The target is a flavodoxin-like domain-containing protein from Actinomycetes, and the sequence used here may be just one domain of it. The binder is a nanobody of 123 residues.

Target sequence: MSGNVSAEKELQALVVYESMFGCTEQVARAVAEGLRIEGVAVTLTDVRDAAPADESEFDLLVVGAPTHAFSLSRPSTRADAVRQGAEPEVATTGVREWLAAMGAASGAPDRLAAVFDTRVTKVRRLPKAAGTRAAHVLTRHGYDLVSRPTPFLVEDLKGPLVTGELHHAVTWGRVVALAARQRLHPTPAPVR

Starting nanobody: QVQLQESGGGLVQPGGSLRLSCAASGDIFNFGTMGWYRQAPGHQRELVAVKARGRYKEYTESVKGRFTISRDNARKMVYLQMNSLKPEDTAVYYCNAQSVRLSGLKLENYDYWGQGTQVTVSS

This is the structural model for those sequences.
């Protein structure tokens, strides 16, 4: 089945997302598109269906989640989303639980990560967010983060995404791919 | 700001061994690739070995089998074990760190060099 190959081979990414009303899913799909444009093999999965990170094969993990109360969702905030019309299945688990299941050395030795969150425009300058928390957890578990957490803006709780944010997400996916490649397959400094 | 300090150079007889160390200091989030370069009098600086954060490493042909690069990411150290030294290995050896940072949507490459340490293999 799997054939992990030398550093000169195709980069494999796993994109795991949590979405209550669809906006984070739309961003994740756009990020995956950007990665694929740059030749990355992408597995895109809802967190509810995601195998544990430690049982999965990838070079790059991308995690995306909506910001709930300045952080990743909790059972109570997922229940609130269901009361507001989200599918009942979103209440069963989230990125918080998925990350908590990782082993201490989940990201060692060669695993890269990138993180994004969605947040409402009115709180775009939020100092703590789902992405901030996810990035902290990934760093503690040995992942090499290729960027700071990146926010994508929604107009309101249920959307829509702010105009231009899907294009932003595609572009971000492309540059994340380029950064990941340089981290894994560095070019020596020119001889002069 | 990243600073690199080499140590472990010196005078050794042909066939001898030395271990070079490079300590990184300063506020750096990640070192992408660390490496060793050398420059002999009258020659251009040349690659000796590079080591990525993960398992990727590469050596110039003339040192394969004799030199070993290793890296301790937690302590921000890179090492070069040099065995079976030859007079043609005489040079100033420089530590290098290359860092790729994604700032917004822009990829930025940074290149850091140490001050060098002299290795002399007496003929």
């Amino acid at each position: 089945m799997s054939g992990n190959v030398s550093a000169e081979k195709e980069l494999q990414a796993l994109v795991v997302y949590e979405s209550m009303f669809g906006c984070t899913e739309q961003v994740a799909r756009a990020v995956a598109e950007g990665l694929r444009i740059e030749g990355v093999a992408v597995t895109l999965t809802d967190v509810r269906d995601a195998a544990p990170a430690d049982e999965s094969e990838f070079d790059l993990l991308v995690v995306g989640a909506p910001t709930h109360a300045f952080s990743l969702s909790r059972p109570s905030t997922r229940a609130d989303a269901v009361r507001q019309g989200a599918e009942p299945e979103v209440a069963t688990t989230g990125v918080r639980e998925w990350l908590a299941a990782m082993g201490a050395a989940s990201g060692a030795p060669d695993r890269l990560a990138a993180v994004f969150d969605t947040r409402v425009t009115k709180v775009r300058r939020l100092p703590k967010a789902a992405g901030t928390r996810a990035a902290h957890v990934l760093t503690r578990h040995g992942y090499d983060l290729v960027s700071r957490p990146t926010p994508f803006l929604v107009e309101d709780l249920k959307g829509p995404l702010v105009t231009g944010e899907l294009h932003h997400a595609v572009t971000w996916g492309r540059v994340v791919a380029l950064a990941a490649r340089q981290r894994l397959h560095p070019t020596p400094a020119p001889v002069r | 700001q990243v600073q690199l300090q080499e140590s472990g150079g010196g005078l050794v007889q042909p066939g001898g061994s030395l271990r070079l160390s490079c300590a990184a200091s300063g506020d750096i989030f990640n070192f992408g690739t660390m490496g060793w370069y050398r420059q002999a009098p009258g020659h251009q600086r040349e690659l000796v070995a590079v080591k990525a954060r993960g398992r990727y490493k590469e050596y110039t042909e003339s040192v394969k089998g004799r030199f070993t690069i290793s890296r301790d990411n937690a302590r921000k150290m890179v090492y070069l074990q040099m065995n079976s030294l030859k007079p043609e290995d005489t040079a100033v050896y420089y530590c290098n760190a290359q860092s790729v940072r994604l700032s917004g949507l822009k990829l930025e490459n940074y290149d850091y060099w140490g001050q060098g340490t002299q290795v002399t293999v007496s003929s």

The site combines the target's last helix, from about His168 to Leu184, with the proline-rich tail after it and two loops, around Asp110 and Asp144. At the start, the nanobody's CDR3 lies along the helix, CDR2 reaches the loops, and framework residues help hold the tail. Numbering is sequential along each chain and follows no antibody scheme.

Every structure and binding outcome here is a prediction from a modeled interface, not a measurement. Each mutant is built on the best design so far, called the reference, and compared with it. Mutations are always in the nanobody.

## Mutant 1: A52F

Ala52, in CDR2, rests against Pro186 in the target's tail. When A52F is introduced into the reference, predicted binding declines. The mutant has no reliable pose, so its contacts are unknown, but a space that suits a methyl group may be too tight for a phenyl ring. The starting design remains the reference.

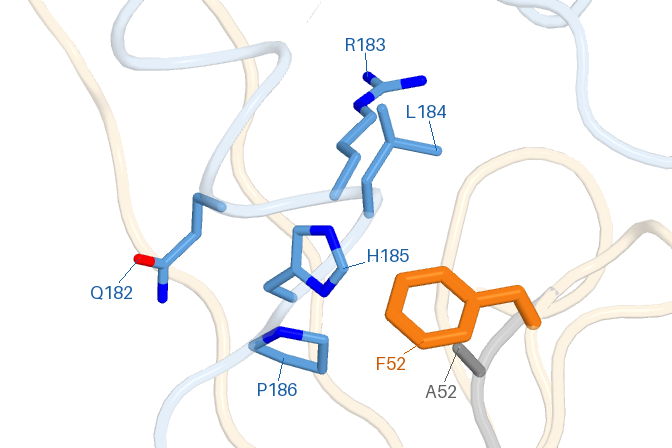
A52F beside target residues Gln182 to Pro186, with the old side chain in gray, the new one in orange and the target's residues in blue. In every panel, a dashed line is a polar contact in that particular model; only those that persist from model to model count as bonds in the text.

## Mutant 2: G104D

Gly104, in CDR3, only grazes the target's Trp172. With G104D, computed binding comes out weaker than for the reference, and the mutation is dropped. The pose is again uncertain. Glycine allows backbone angles that other residues resist, so the loop may need that freedom here.

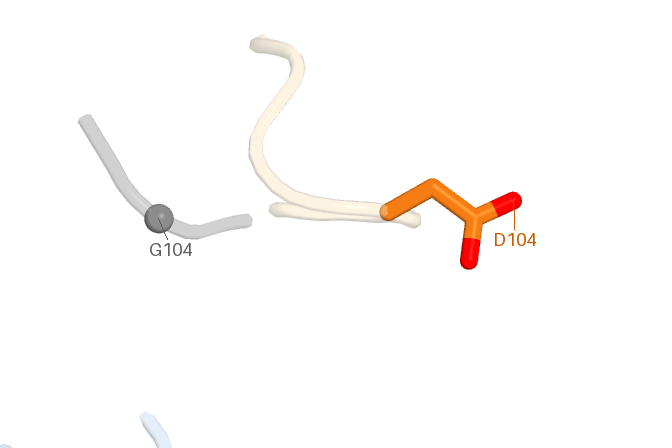
G104D laid onto the earlier design's pose, with no target residue close enough to draw.

## Mutant 3: L102V

Leu102, in CDR3, packs against the target's Ser147, Val175 and Val176. L102V, applied to this nanobody, is predicted to yield a much tighter binder, and it becomes the reference.

Valine keeps that packing and adds a backbone-to-backbone hydrogen bond with the target's Val146. Nearby, the nanobody's Val100 now meets Ala179, and its Leu107 meets Val175. The shorter side chain probably lets the loop settle closer while still covering the hydrophobic patch.

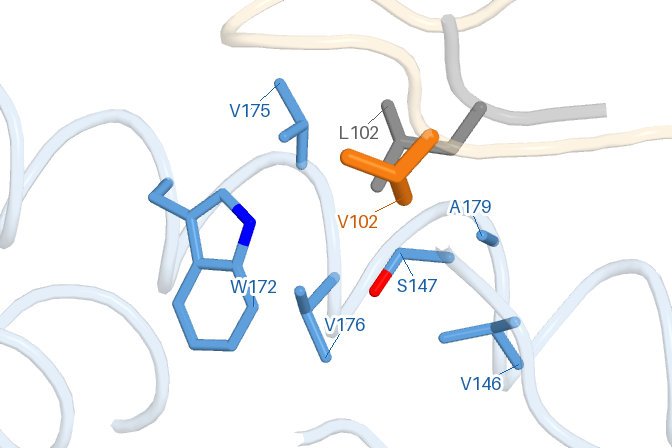
L102V among target residues Val146, Ser147, Trp172, Val175, Val176 and Ala179.

## Mutant 4: V102Y+L107F

Val102 holds the position just described, while Leu107 lies on the target's Val175, Leu178 and Ala179. In silico, V102Y+L107F should sharply lower affinity for the target, so it is set aside. No trustworthy pose emerges. Aromatic rings may crowd a closely seated loop, though the pair can't tell us which mutation is responsible.

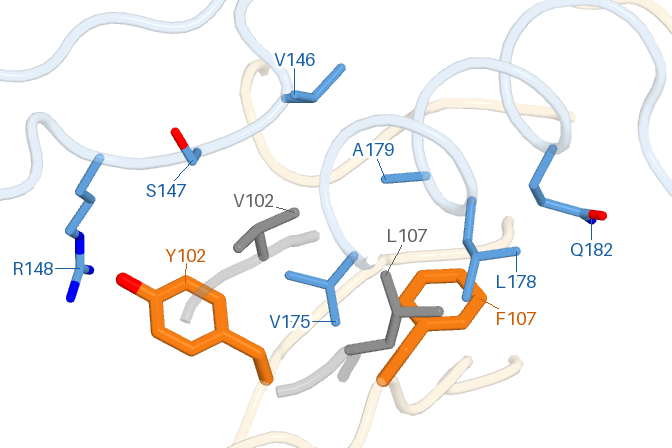
V102Y+L107F laid onto the earlier pose, near target residues Val146 to Arg148, Val175, Leu178 and Ala179.

## Mutant 5: A52G+R55G

Ala52 touches the target's Pro186. Arg55, also in CDR2, packs on the target's Pro109 and Asp110, and ties into Asp110 through a backbone hydrogen bond and a salt bridge. I'd call A52G+R55G a heavy loser for predicted binding, and the reference stands.

The model can't place this mutant with confidence. Stripping both side chains removes packing and a charge partner, and may loosen CDR2, but these effects can't be separated.

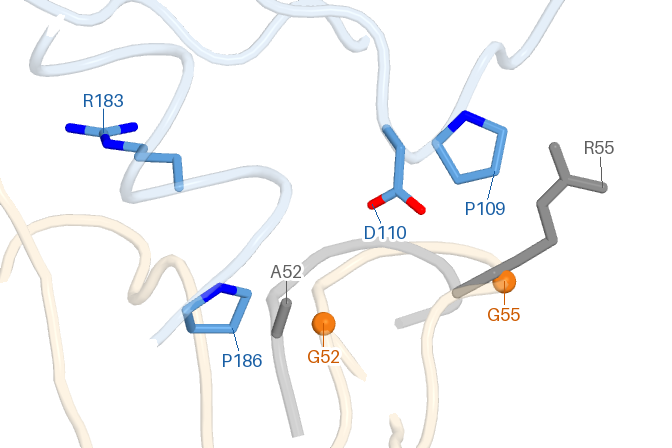
A52G+R55G with target residues Pro109, Asp110, Arg183 and Pro186.

## Mutant 6: R55K+V102T

Arg55 pairs with the target's Asp110, and Val102 sits against Ser147, Val175 and Val176. The modeled complex bearing R55K+V102T is likely looser than with the reference, so neither mutation is kept.

Threonine, shaped much like valine, preserves the packing and the backbone bond to Val146. Lysine only brushes Asp110, and the nanobody's Ala52 leaves Pro186. The visible losses are in CDR2, suggesting that positive charge alone can't replace arginine, although burying threonine's hydroxyl could also carry a cost.

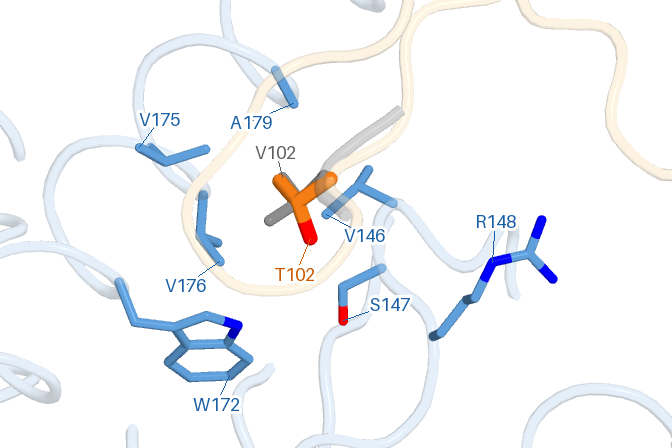
The V102T mutation among target residues Val146 to Arg148, Trp172, Val175, Val176 and Ala179.

## Mutant 7: N30Y

Asn30, in CDR1, has only glancing contact with the target's Asp144. When N30Y is introduced into the reference, predicted binding holds steady, and the reference is unchanged. Tyr30 makes a backbone hydrogen bond with the target's Arg183, but that brings no evident net gain at this peripheral position.

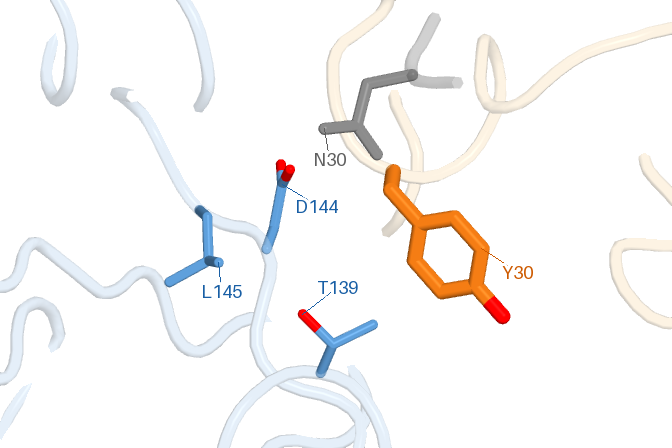
N30Y with target residues Thr139, Asp144 and Leu145.

## Mutant 8: R101I+L105V

In CDR3, Arg101 skims the target's Val146 and Arg183, while Leu105 packs on His168 and Trp172. With R101I+L105V, computed binding comes out about equal to the reference, which stays in place.

Ile101 rests on Ser147, Val105 touches His168 and Thr171, and Val102 gains a backbone bond with the target's Arg148. Either both positions tolerate these aliphatic side chains, or a gain at one offsets a loss at the other.

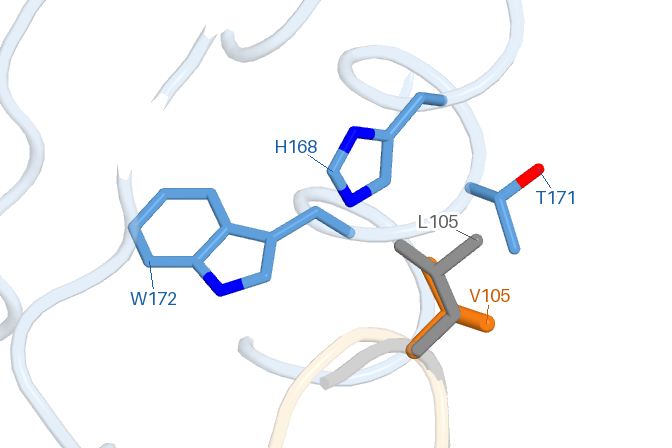
The L105V mutation beside target residues His168, Thr171 and Trp172.

## Mutant 9: G54V

Gly54, in CDR2, sits at the fringe of the target's Pro109 and Asp110. G54V, applied to this nanobody, is predicted to yield a looser binder and isn't carried forward.

Valine does pack on both residues, and the nanobody's Arg53 gains a salt bridge with Asp144, but its Gln98 loses contact with Ala189 in the tail. A branched residue may strain this turn or nudge the whole nanobody, outweighing the local gains.

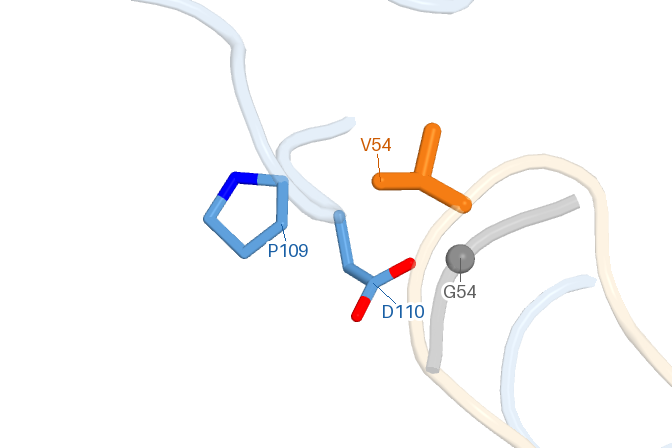
G54V next to target residues Pro109 and Asp110.

## Mutant 10: R55H+Q98H

Arg55 grips the target's Asp110, and Gln98, at the base of CDR3, packs on Ala189. In silico, R55H+Q98H should greatly lower affinity, and it is discarded. The pose is too uncertain to read. Histidine is shorter than arginine and mostly uncharged, so a lost salt bridge is plausible, but Q98H could contribute too.

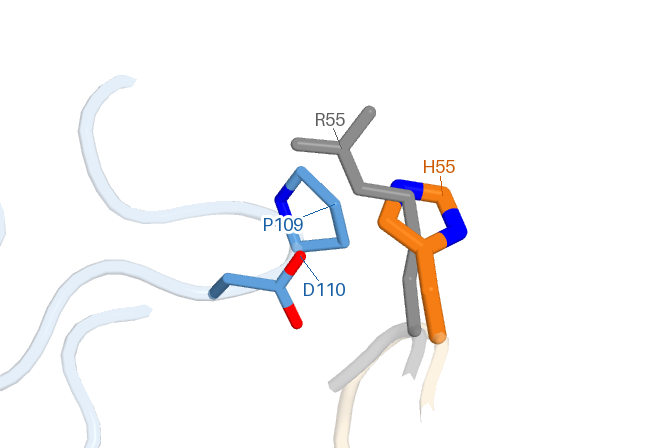
The R55H mutation with target residues Pro109 and Asp110.

## Mutant 11: V102S

Val102 covers the target's Ser147, Val175 and Val176 while its backbone bonds to Val146. I'd call V102S a major loser for predicted binding, so valine stays.

No dependable pose is found. Serine is small, polar and unbranched, and probably leaves the hydrophobic patch poorly covered. Taken with leucine and threonine, this suggests that the spot favors a compact, branched, nonpolar side chain.

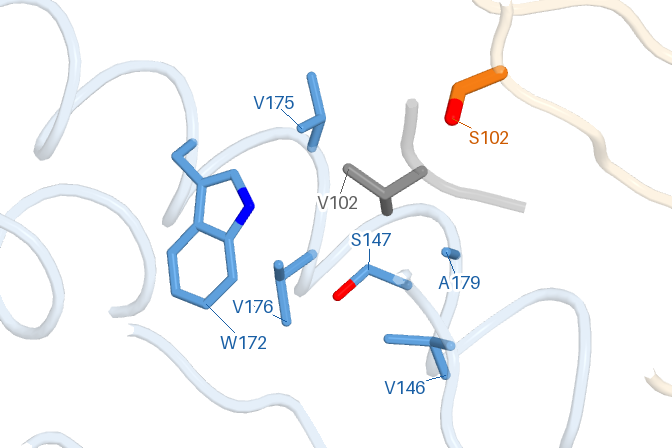
V102S laid onto the earlier pose, among target residues Val146, Ser147, Trp172, Val175, Val176 and Ala179.

## Mutant 12: D111K

Asp111, late in CDR3, makes only faint contact with the target's Ala189 and Pro190. The modeled complex bearing D111K is likely tighter than with the reference, and this mutant takes over, carrying L102V+D111K. Lysine touches the same residues just as faintly, so the contacts don't explain the gain.

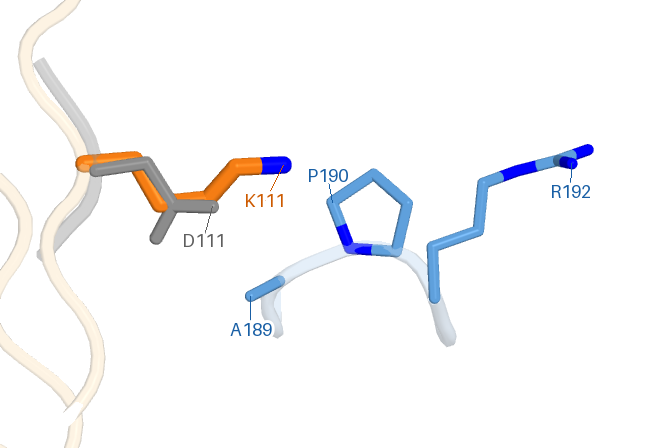
D111K near target residues Ala189, Pro190 and Arg192.

## Mutant 13: N30Y+N109T

In this reference, neither Asn30 in CDR1 nor Asn109 in CDR3 keeps a lasting contact with the target. When N30Y+N109T is introduced, predicted binding improves, and both mutations join the reference.

Tyr30 grazes the target's Asp144, Thr109 stays out of contact, and the nanobody's Phe31 gains a backbone hydrogen bond with Arg183. The effect may be indirect, through loop shape. N30Y was neutral earlier, but without Lys111, so neither mutation can take sole credit.

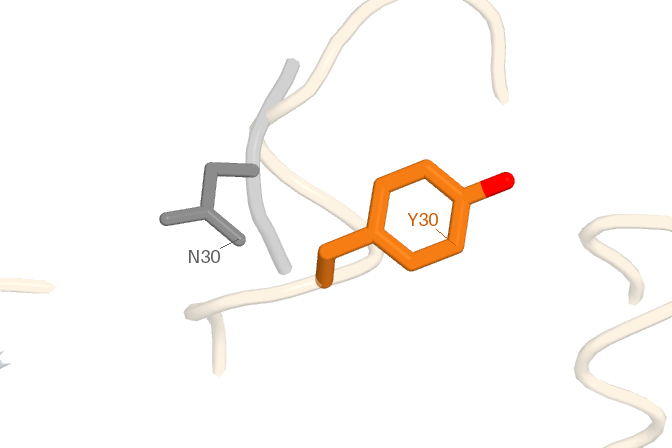
N30Y with the old binder laid onto the new pose and no target residue close enough to draw.

## Mutant 14: G54V

In the updated reference, Gly54 still only skirts the target's Pro109 and Asp110. With G54V, computed binding comes out far weaker than for the reference, and glycine is kept.

Valine again packs on both residues, while over in CDR3, Ser103 loses a hydrogen bond to the target's Arg148. As before, local packing comes with a distant loss, which hints at a shift in how the nanobody sits.

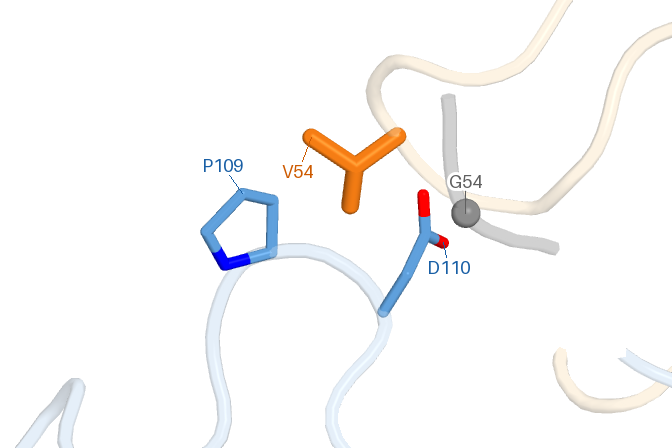
G54V in the updated reference, beside target residues Pro109 and Asp110.

## Mutant 15: S103D

Ser103 hydrogen-bonds to the target's Arg148. S103D, applied to this nanobody, is predicted to yield a much looser binder, so the reference holds.

An acid beside arginine might promise a salt bridge, yet Asp103 makes no stable contact. The nanobody's Val102 also loses its backbone bond with Arg148, and Arg101 moves off Ser147 and away from Arg183. Aspartate seems to unseat this stretch of CDR3.

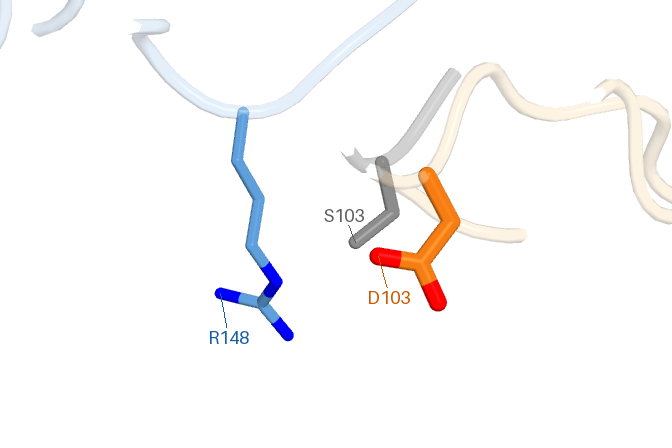
S103D with the target's Arg148.

## Mutant 16: R101F

Arg101 now packs on the target's Ser147 and Arg148, despite lying near the like charges of Arg148 and Arg183. In silico, R101F should lower affinity substantially, and it is left behind.

Phenylalanine packs on Val146, Ser147 and Arg148. However, the nanobody loses Val102's backbone bond and Glu108's salt bridge to Arg148, along with Phe31's packing on Arg183. Since isoleucine was tolerated in an earlier pair, the rigid ring is a likelier cause than the missing charge.

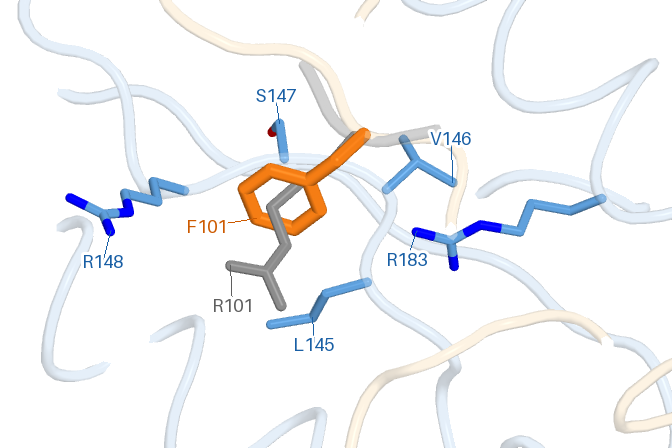
R101F among target residues Leu145 to Arg148 and Arg183.

## Mutant 17: G54V+K111D

Gly54 lightly touches the target's Pro109 and Asp110, and Lys111 lightly touches Pro190. I'd call G54V+K111D a big loser for predicted binding, and the reference is retained.

Val54 packs as before, and Asp111 brushes Ala189 and Pro190. The nanobody's Phe31 lets go of Arg183, and its Arg55 stops packing on Asp110. G54V alone caused a large predicted drop in this reference, so it could account for much of this one.

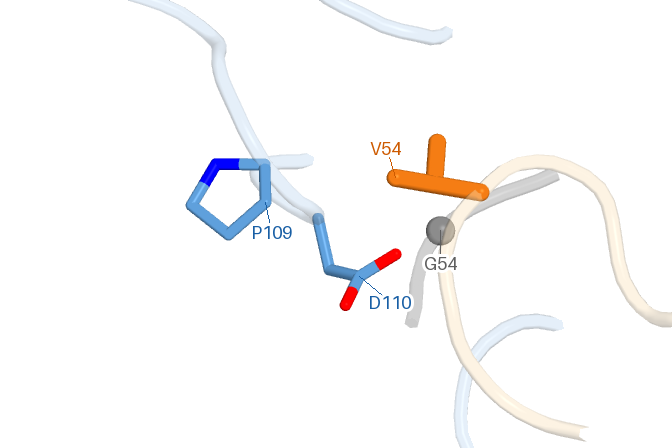
The G54V mutation of the pair, with target residues Pro109 and Asp110.

## Mutant 18: K111D

Here Lys111, with its slight contact to the target's Pro190, returns to aspartate on its own. The modeled complex bearing K111D is likely looser than with the reference, so lysine stays.

Asp111 packs on the target's Ala189, but the nanobody's Gln98 loses that contact, Ser99 loses a hydrogen bond to Arg183, and Arg101 leaves Ser147. The result mirrors D111K and suggests that this position acts through the arrangement of CDR3.

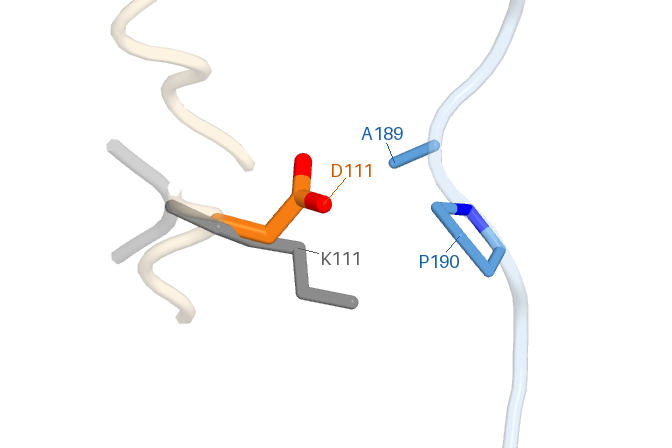
K111D near target residues Ala189 and Pro190.

## The final design

The best design overall is mutant 13, carrying N30Y+L102V+N109T+D111K. It is predicted to bind far better than the starting nanobody, though its modeled interface is only moderately confident.

Final nanobody: QVQLQESGGGLVQPGGSLRLSCAASGDIFYFGTMGWYRQAPGHQRELVAVKARGRYKEYTESVKGRFTISRDNARKMVYLQMNSLKPEDTAVYYCNAQSVRVSGLKLETYKYWGQGTQVTVSS

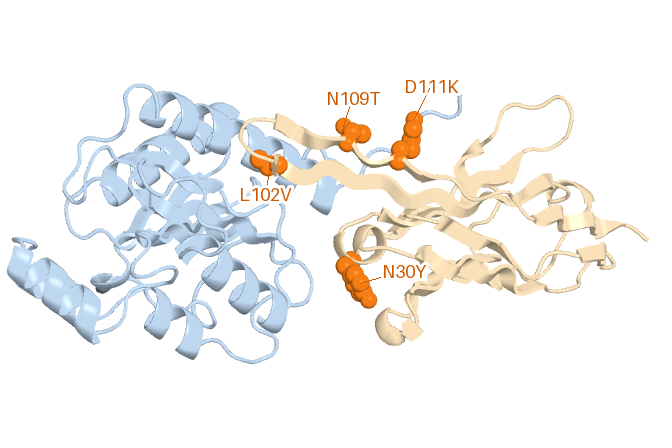
The whole final complex, with the target in pale blue, the nanobody in pale orange and the side chains that differ from the start as orange spheres.

## What this target wants

The predictions favor a CDR3 seated closely between the target's helix and its Val146 to Arg148 stretch. Position 102 does best with valine, which covers Val175 and Val176 while its backbone bonds to Val146 and Arg148. The nanobody's Val100, Leu105 and Leu107 add aliphatic packing along the helix. Its Ser103, Glu108 and Tyr110 supply polar partners for the target's Arg148, while Phe31, Ser99 and Val100 hydrogen-bond with Arg183.

In CDR2, the models favor a small residue at 52 against Pro186, glycine at 54, and arginine at 55 facing Asp110. The rest of the target's tail lies against the nanobody's Tyr37, Arg45, Leu47, Gln98 and Trp113, of which only Gln98 was varied. At the edge, lysine is preferred to aspartate at 111, and Tyr30 with Thr109 helps as a pair.

The predictions argue against phenylalanine at 52 or 101, aromatics at 102 and 107 together, serine at 102, aspartate at 103 or 104, and valine at 54. Here, extra local packing is a poor trade when it disturbs the contacts around the target's Arg148 and Arg183.